A site made of an exposed strand edge and neighbouring helices poses two chemical problems at once: backbone groups need hydrogen-bond partners, while nonpolar side chains must be covered without stranding the charges around them. Here the site belonged to a ribosomal protein of the L7Ae/L30e/S12e/Gadd45 family from Thermoanaerobacteraceae, and the binder was a nanobody. All structures and outcomes below were predicted by computation, and none was checked by experiment.

Target sequence: MSGIRSVRQYLGLGQRAGQVVSGDFVVRVKLRKKEAHLVIVAGDAAASTVRDIERLAKHASVPVVKFGTKMELGSALGRSPRAVVAVLNKPLADRILEILGGTKGE

Starting nanobody: EVQLVESGGGLVQPGGSLTLSCAASGFTFSKYHAAWYRQAPGKKRELVAFIDYLGNTRYMDSVKGRFTISRDNAKNSVYLQMNSLRAEDTAVYYCAAWQNGVPGGSWGQGTLVTVSS

Modelled complex:
């Protein structure tokens, strides 16, 4: 299975372990507290939400990646559609970034 | 279609420095994430450094403090400054860039870095 399945699986595991949060308000809180290591924004997220999250992430020096749709992110977490997800665990964030940049060339 | 060309590799002694460049074409680079990966003989390709479209960076622990990723959106380029090189850094280095969706974007032919006494 491609990197999409792997990222979805890691997000699901992270959610169950309490290492992932989702939703505009809680992600902003985690960014301000410097508890996020990676922010994932759905490709179809509203522009205003994206701009606000980007400002907070830039201030906190936290990487932002665009991945999937709101429906796909929600499904990975067992939730309704989610525009924004924050990864709170550094090893999990590192693994997701590694997968996102492609590992298929082995 | 996205095209990425890596350059700047070569032979360097331990403790030396090298700057890798990645030139992008076929797209507006300023909206893309970029990363450097490397693959040593007999090993899987691994992430080295990541830079998002906002300029936020992240490094794997083995290179943190020694390598710096940067971007110049006006030149559609991303760079990897490698300092304090070690034999373990010997690998083919690849540039990748993507805007959204699935990983596994374009991979150039790579640029070889050899760190040897």
């Amino acid at each position: 299975m491609s990197g999409i399945r792997s990222v979805r699986q890691y997000l699901g595991l992270g959610q169950r372990a309490g290492q992932v949060v989702s939703g505009d308000f809680v992600v902003r809180v985690k960014l301000r507290k410097k508890e996020a290591h990676l922010v994932i924004v759905a490709g179809d997220a509203a522009a205003s939400t994206v701009r606000d999250i980007e400002r907070l992430a830039k201030h906190a020096s936290v990487p932002v990646v665009k991945f999937g749709t709101k429906m796909e992110l929600g499904s990975a977490l067992g939730r309704s559609p989610r525009a924004v997800v924050a990864v709170l665990n550094k090893p999990l964030a590192d693994r997701i970034l590694e997968i996102l940049g492609g590992t298929k060339g082995e | 279609e996205v095209q990425l060309v890596e350059s700047g590799g070569g032979l360097v002694q331990p403790g030396g420095s090298l700057t890798l460049s990645c030139a992008a074409s076929g797209f507006t680079f300023s909206k893309y994430h970029a990363a450097w990966y490397r693959q040593a003989p007999g090993k899987k390709r691994e992430l080295v450094a990541f830079i998002d479209y906002l300029g936020n960076t992240r490094y794997m622990d083995s290179v943190k403090g020694r390598f710096t990723i940067s971007r110049d959106n006006a030149k559609n380029s991303v760079y990897l400054q490698m300092n304090s090189l070690r034999a373990e850094d010997t690998a083919v280095y690849y540039c990748a860039a993507w805007q959204n969706g699935v990983p596994g974007g374009s991979w150039g032919q790579g640029t070889l870095v050899t760190v040897s006494s």

Residues are numbered sequentially along each chain, not by an antibody scheme. At the start, the nanobody's CDR2 loop lay along target residues V62 to K66 and reached the helix bearing K90, D94 and L97, while CDR3 touched target G3, K66, L100 and G101. A script chose the mutations, always in the nanobody. Each mutant was made from, and compared with, the best design so far, called the parent sequence.

## Mutant 1

L54E+T57N+A96D+G104E weakened the modelled interaction. Binder L54 had rested against target E54 and V64, with a backbone hydrogen bond to K58, whereas the glutamate found no steady partner. The nanobody adopted a different pose, in which its D96 formed a salt bridge with target R16. Repulsion from target E54 may have contributed, although four simultaneous mutations left the cause open.

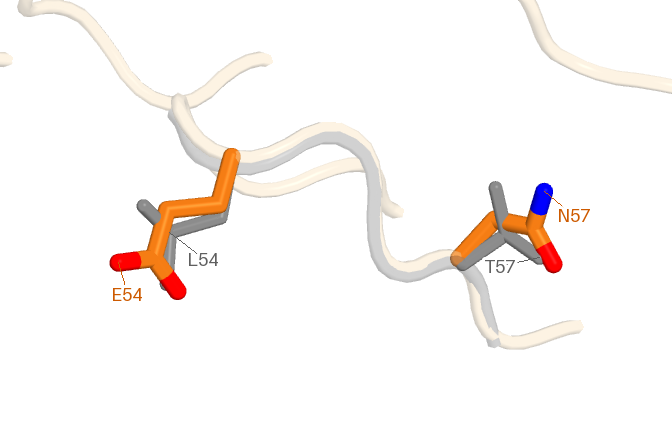
L54E+T57N with the old binder laid onto the new pose, old side chains in gray and new in orange; target residues, blue in other close-ups, were too distant to draw. In every panel, a dashed line is a polar contact in that particular model; the text goes by what most predictions agree on, which may be fewer bonds.

## Mutant 2

With N56M+P103L, the modelled interaction also became weaker. Methionine preserved the asparagine's packing against target K58, S61, V62 and P63, but not its hydrogen bond to the V62 backbone, and binder Y53 and L54 lost contacts too. Binder L103 reached beyond target G3 to I4, F67 and L100, apparently without making up the loss.

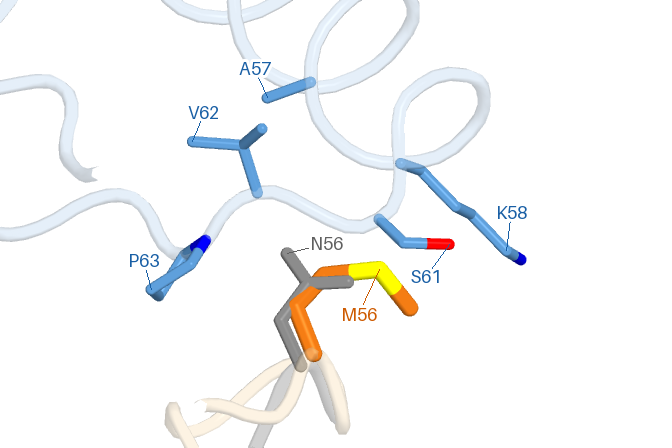
N56M beside target K58, S61, V62 and P63.

## Mutant 3

R58F+G104T made the modelled interaction much weaker. Binder R58 had formed a salt bridge with target D94 and a hydrogen bond to the H37 backbone. Phenylalanine lay against target P63, K90, A93, D94 and L97 but could supply neither bond, plausibly leaving the carboxylate covered and unpaired. Binder T104 lost the glycine's faint contacts.

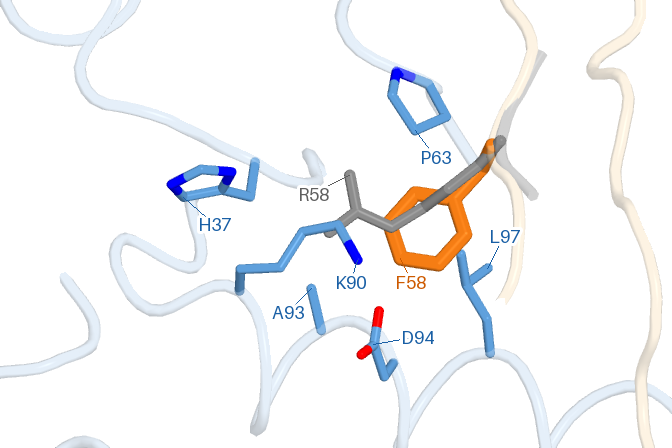
R58F among target H37, P63, K90, A93, D94 and L97.

## Mutant 4

L54I+R58Y strengthened the modelled interaction, and this mutant became the parent sequence. Tyrosine covered the same residues as phenylalanine had, but also hydrogen-bonded to the target's D94 side chain and the backbone of K90 and D94. The arginine's positive charge near target K90 was gone as well. Since binder I54 merely lost contact with target V64, the tyrosine and its hydroxyl seemed the likelier source of the gain.

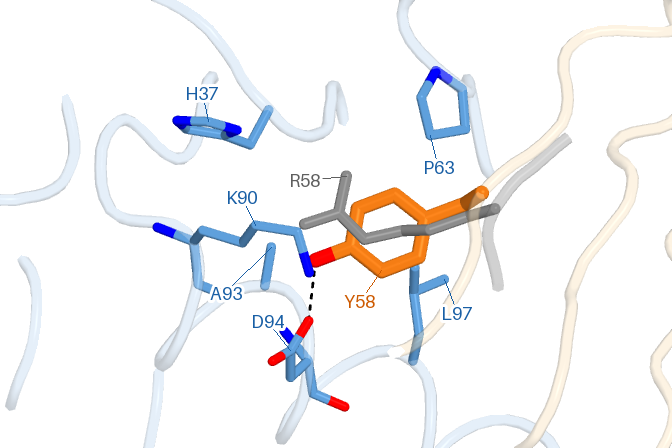
R58Y among target H37, P63, K90, A93, D94 and L97.

## Mutant 5

The modelled interaction was far weaker with H33M+N56I. In the parent sequence, H33 touched target V65, and N56 hydrogen-bonded to the backbone of target V62. An isoleucine side chain cannot make that bond, but the mutant could not be placed reliably on the target, so no new contacts were available to confirm this explanation.

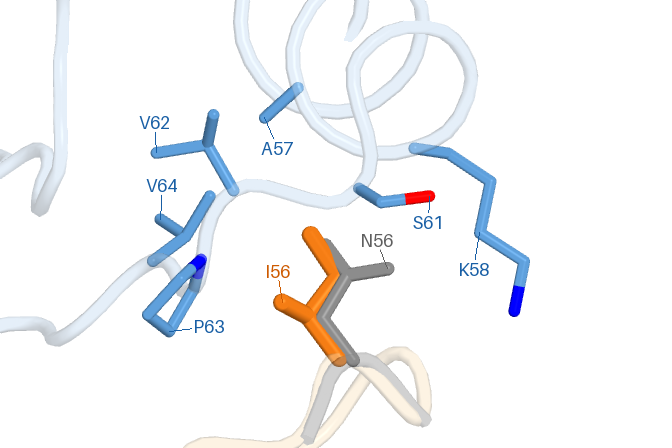
N56I laid onto the earlier pose, near target K58, S61, V62 and P63.

## Mutant 6

N100E+P103E gave a weaker modelled interaction. Binder E100 stayed against target K66 without forming a salt bridge, and the asparagine's hydrogen bond to the target F67 backbone disappeared. Binder position 103 had no steady contact before or after. The lost bond may have outweighed a new one between binder Y58 and target K90.

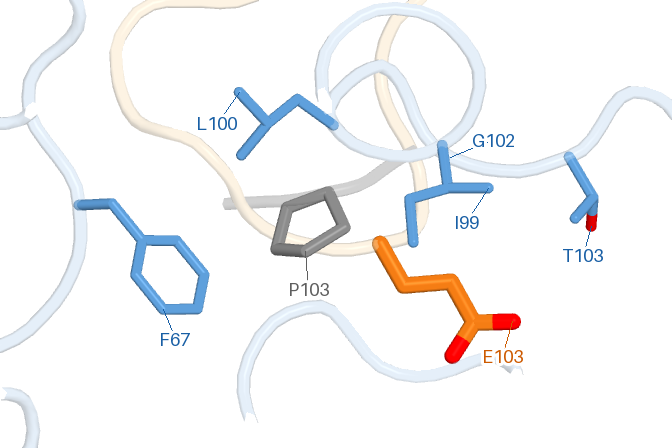
P103E with target F67, I99, L100, G102 and T103.

## Mutant 7

H33W+D52I weakened the modelled interaction sharply. Binder D52 had touched target P63 and hydrogen-bonded to the V64 backbone, next to where binder H33 met target V65. No dependable arrangement of the complex emerged. Adding bulk while removing a polar partner probably suited the strand edge poorly.

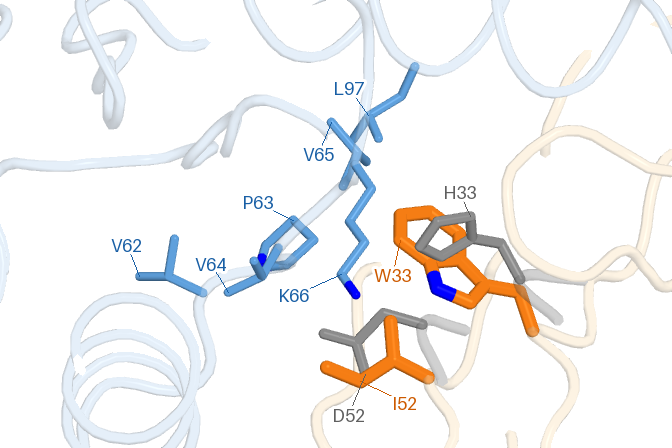
H33W+D52I along target V62 to K66, with L97.

## Mutant 8

A much weaker modelled interaction followed from D52N+I54L+G55Q+T57I. The nanobody's placement became uncertain, so contacts could not explain the result. Leucine had already been accommodated at binder position 54, which pointed toward the other mutations. They might have disturbed the bond from binder D52 to target V64, or strained the loop at G55, since glycine permits backbone angles that other residues disfavor.

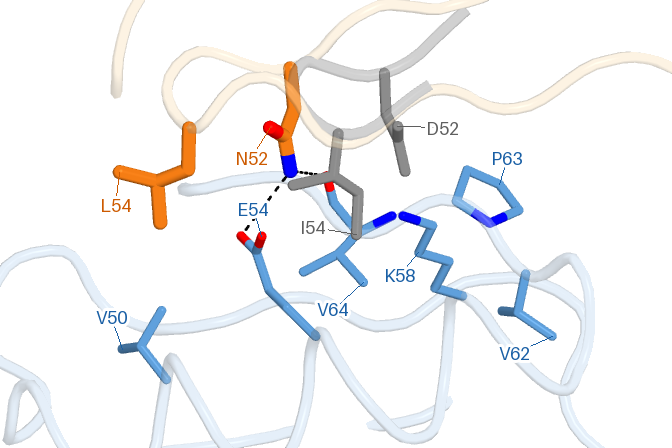
D52N+I54L near target E54, K58, P63 and V64.

## Mutant 9

Y58H+G101W left the modelled interaction weaker. Histidine retained a hydrogen bond to target D94 but lacked the tyrosine's backbone bonds and its packing against target A93 and D94. Binder W101, replacing a glycine that only grazed target K66, gained a backbone bond there and touched F67 and L100. The shorter reach of histidine may have cost more than tryptophan added.

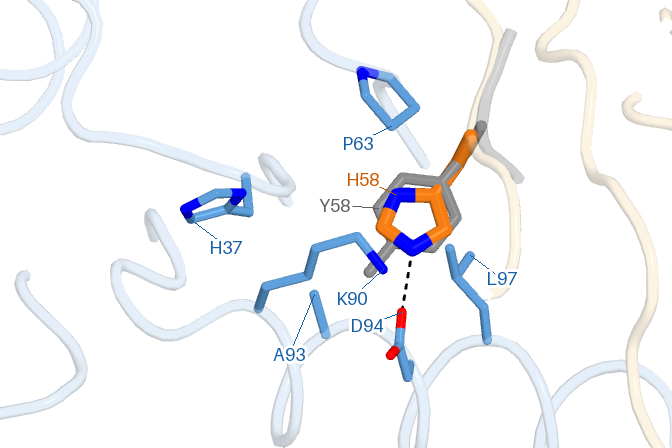
Y58H among target P63, K90, A93, D94 and L97.

## Mutant 10

With W98V+N100E, the modelled interaction became far weaker. The tryptophan had covered target L100 and G101, while valine reached only L100. Glutamate again lost the bond to the target F67 backbone. The decline exceeded that of mutant 6, which shared N100E, suggesting without isolating a penalty for the short, branched valine.

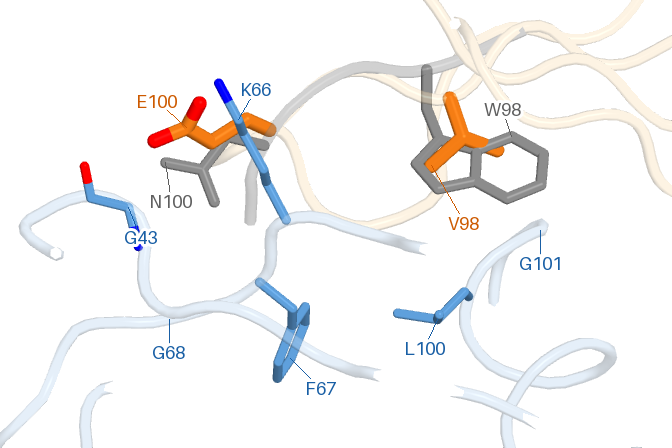
W98V+N100E near target K66, F67, L100 and G101.

## Mutant 11

The modelled interaction weakened with Y59W+N100Y. Binder position 59 kept its backbone hydrogen bond to target K90. Binder Y100 spread over target G43, K66 and F67, and bonded to the backbone of G68 instead of F67. These contacts did not account for the decline.

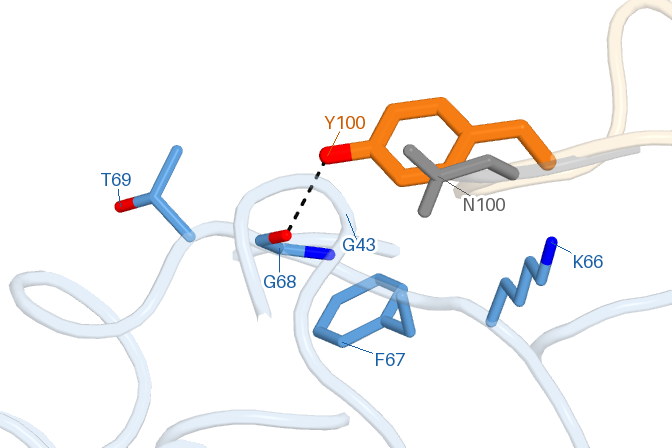
N100Y beside target G43, K66, F67 and G68.

## Mutant 12

H33R+F50G greatly weakened the modelled interaction. Binder F50 had covered a nonpolar patch formed by target P63, V65 and L97, and the mutant yielded no trustworthy pose. Removing that ring while placing a long, charged arginine nearby presumably spoiled the hydrophobic centre of the interface.

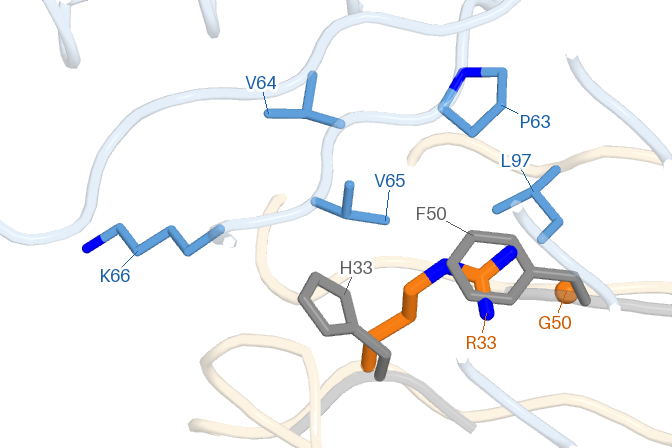
H33R+F50G facing target P63, V65 and L97.

## Mutant 13

G55A+N56Y+N100S+P103L produced a far weaker modelled interaction. The two asparagines had hydrogen-bonded to the target backbone at V62 and F67, and the new complex was too uncertain for contacts to be read. The result fitted the earlier replacements of binder N56, though none of them altered that residue alone.

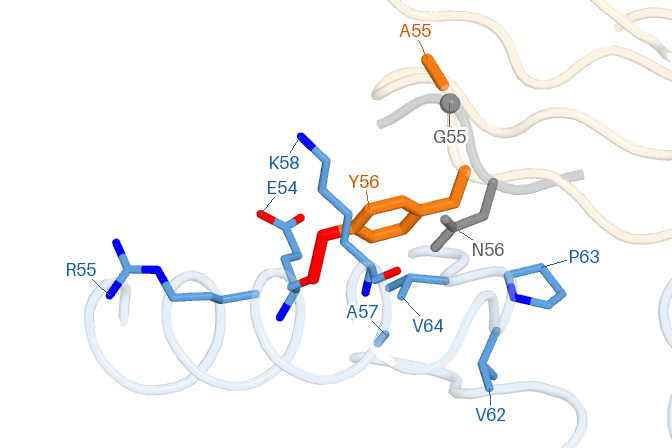
G55A+N56Y near target A57, K58, V62 and P63.

## Mutant 14

After I54Y+V102R, the modelled interaction was much weaker. Tyrosine gained a hydrogen bond to target E54 but lost the backbone bond to K58. Binder Y53 and N56 also lost their packing against target E54 and K58, respectively, so the larger ring may have unsettled the loop. Binder position 102 made no steady contact as either valine or arginine.

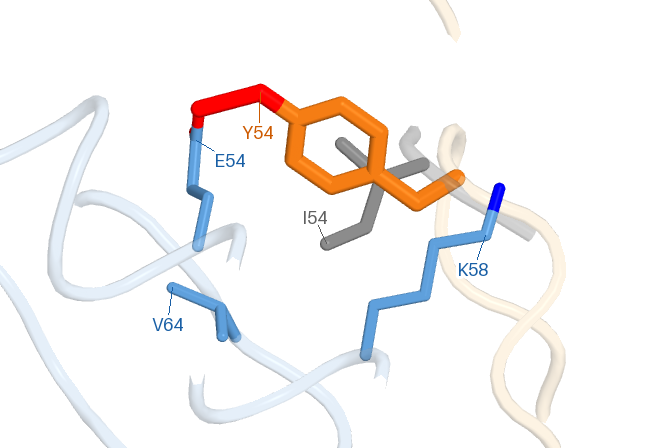
I54Y beside target E54, K58 and V64.

## Mutant 15

The modelled interaction grew stronger with H33N+P103Y, and both mutations entered the parent sequence. Where proline had lacked a steady contact, tyrosine lay against target G3, I4, I99, L100 and G102, and binder G104 gained a backbone-to-backbone hydrogen bond with target L100. Binder N33 only brushed target V64 and V65. The added CDR3 contacts offered a plausible explanation, although the smaller residue at binder position 33 may also have helped.

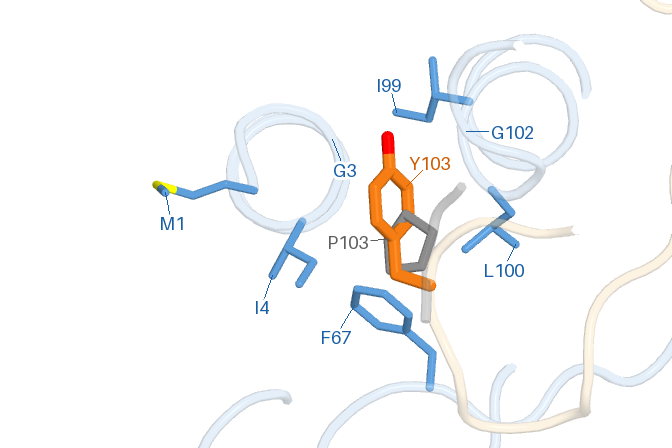
P103Y among target G3, I4, I99, L100 and G102.

## Mutant 16

K31G+I54L+W98L+G105A made the modelled interaction stronger, giving a new parent sequence. The restored binder L54 regained target V64. Binder L98 kept the tryptophan's contact with target L100 but not G101, while binder A105 retained a backbone bond to target G101 and now packed against it too. Alanine may thus have compensated for the smaller residue at position 98. Binder position 31 had no steady contact in either form.

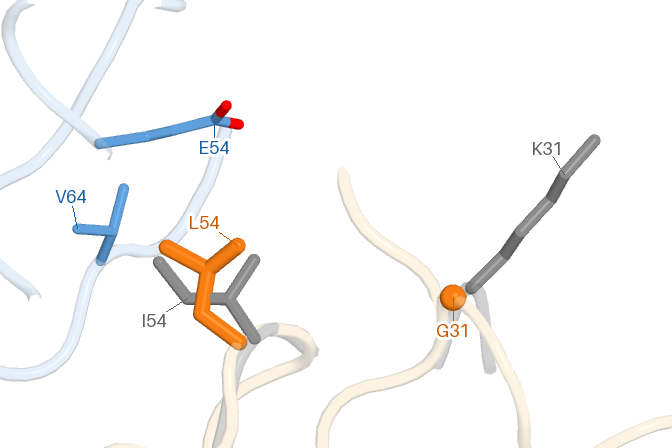
K31G+I54L with target E54 and V64.

## Mutant 17

N100F+Y103A left the modelled interaction essentially unchanged, and the parent sequence was retained. Phenylalanine still touched target K66 but lost the hydrogen bond that asparagine had by then formed to its backbone. Alanine kept target L100 and gave up G3 and G102. New contacts may have offset these losses: binder Y53 met target K66, and binder G101 formed a backbone bond with target G68.

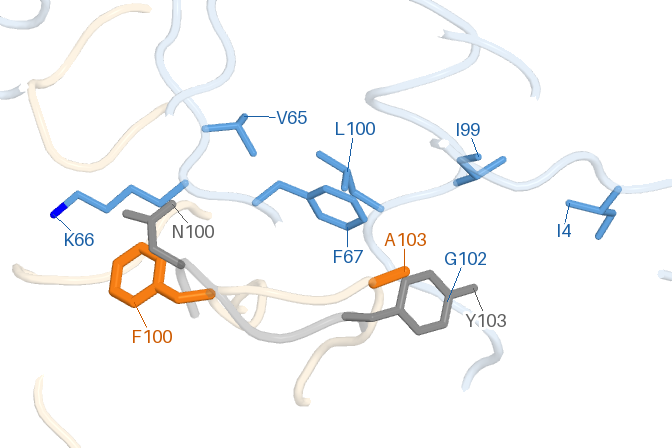
N100F+Y103A near target K66, F67, L100 and G102.

## What the site favored

The best design was mutant 16, which differed from the start by K31G+H33N+R58Y+W98L+P103Y+G105A. Its modelled interaction was far stronger than that of the starting nanobody, and its interface was predicted with confidence.

Final nanobody: EVQLVESGGGLVQPGGSLTLSCAASGFTFSGYNAAWYRQAPGKKRELVAFIDYLGNTYYMDSVKGRFTISRDNAKNSVYLQMNSLRAEDTAVYYCAALQNGVYGASWGQGTLVTVSS

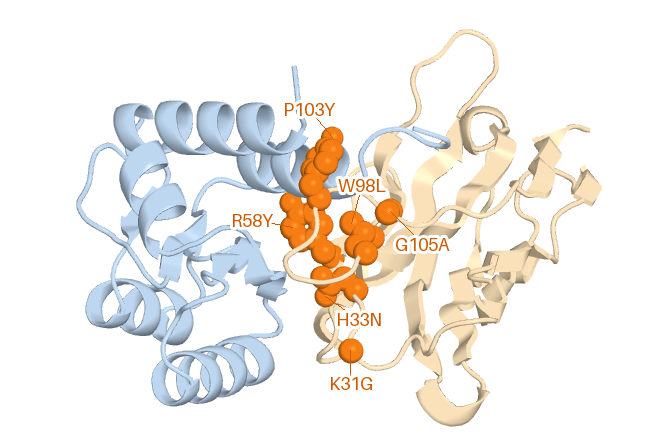
The whole final complex, with the target in pale blue, the nanobody in pale orange and side chains that differ from the start as orange spheres.

Because mutations always came in groups, preferences at single positions remained inferences. The predictions favored a CDR2 that combined nonpolar cover with well-placed hydrogen bonds: F50 over target P63, V65 and L97, short polar D52 and N56 along the target backbone, and Y53 and a medium aliphatic residue at position 54 beside target E54. At binder position 58 they favored tyrosine, which could both cover the target helix and hydrogen-bond to K90 and D94.

CDR3 appeared more adaptable. The favored loop used its backbone to bond with target K66, L100 and G101, supported by modest nonpolar side chains at binder positions 98 and 105. Binder N100 and Y103 fitted well but could be replaced together. Framework residues Y37, L47 and W107 met the target's last helix, and binder D61 paired with target K90.

The predictions disfavored mutants that replaced binder F50, G55 or the polar residues at 52 and 56, put long or bulky side chains at 33, placed glutamate or tyrosine at 54, or introduced acidic residues into CDR3. Extra packing was no assurance of a stronger modelled interaction when existing hydrogen bonds were lost.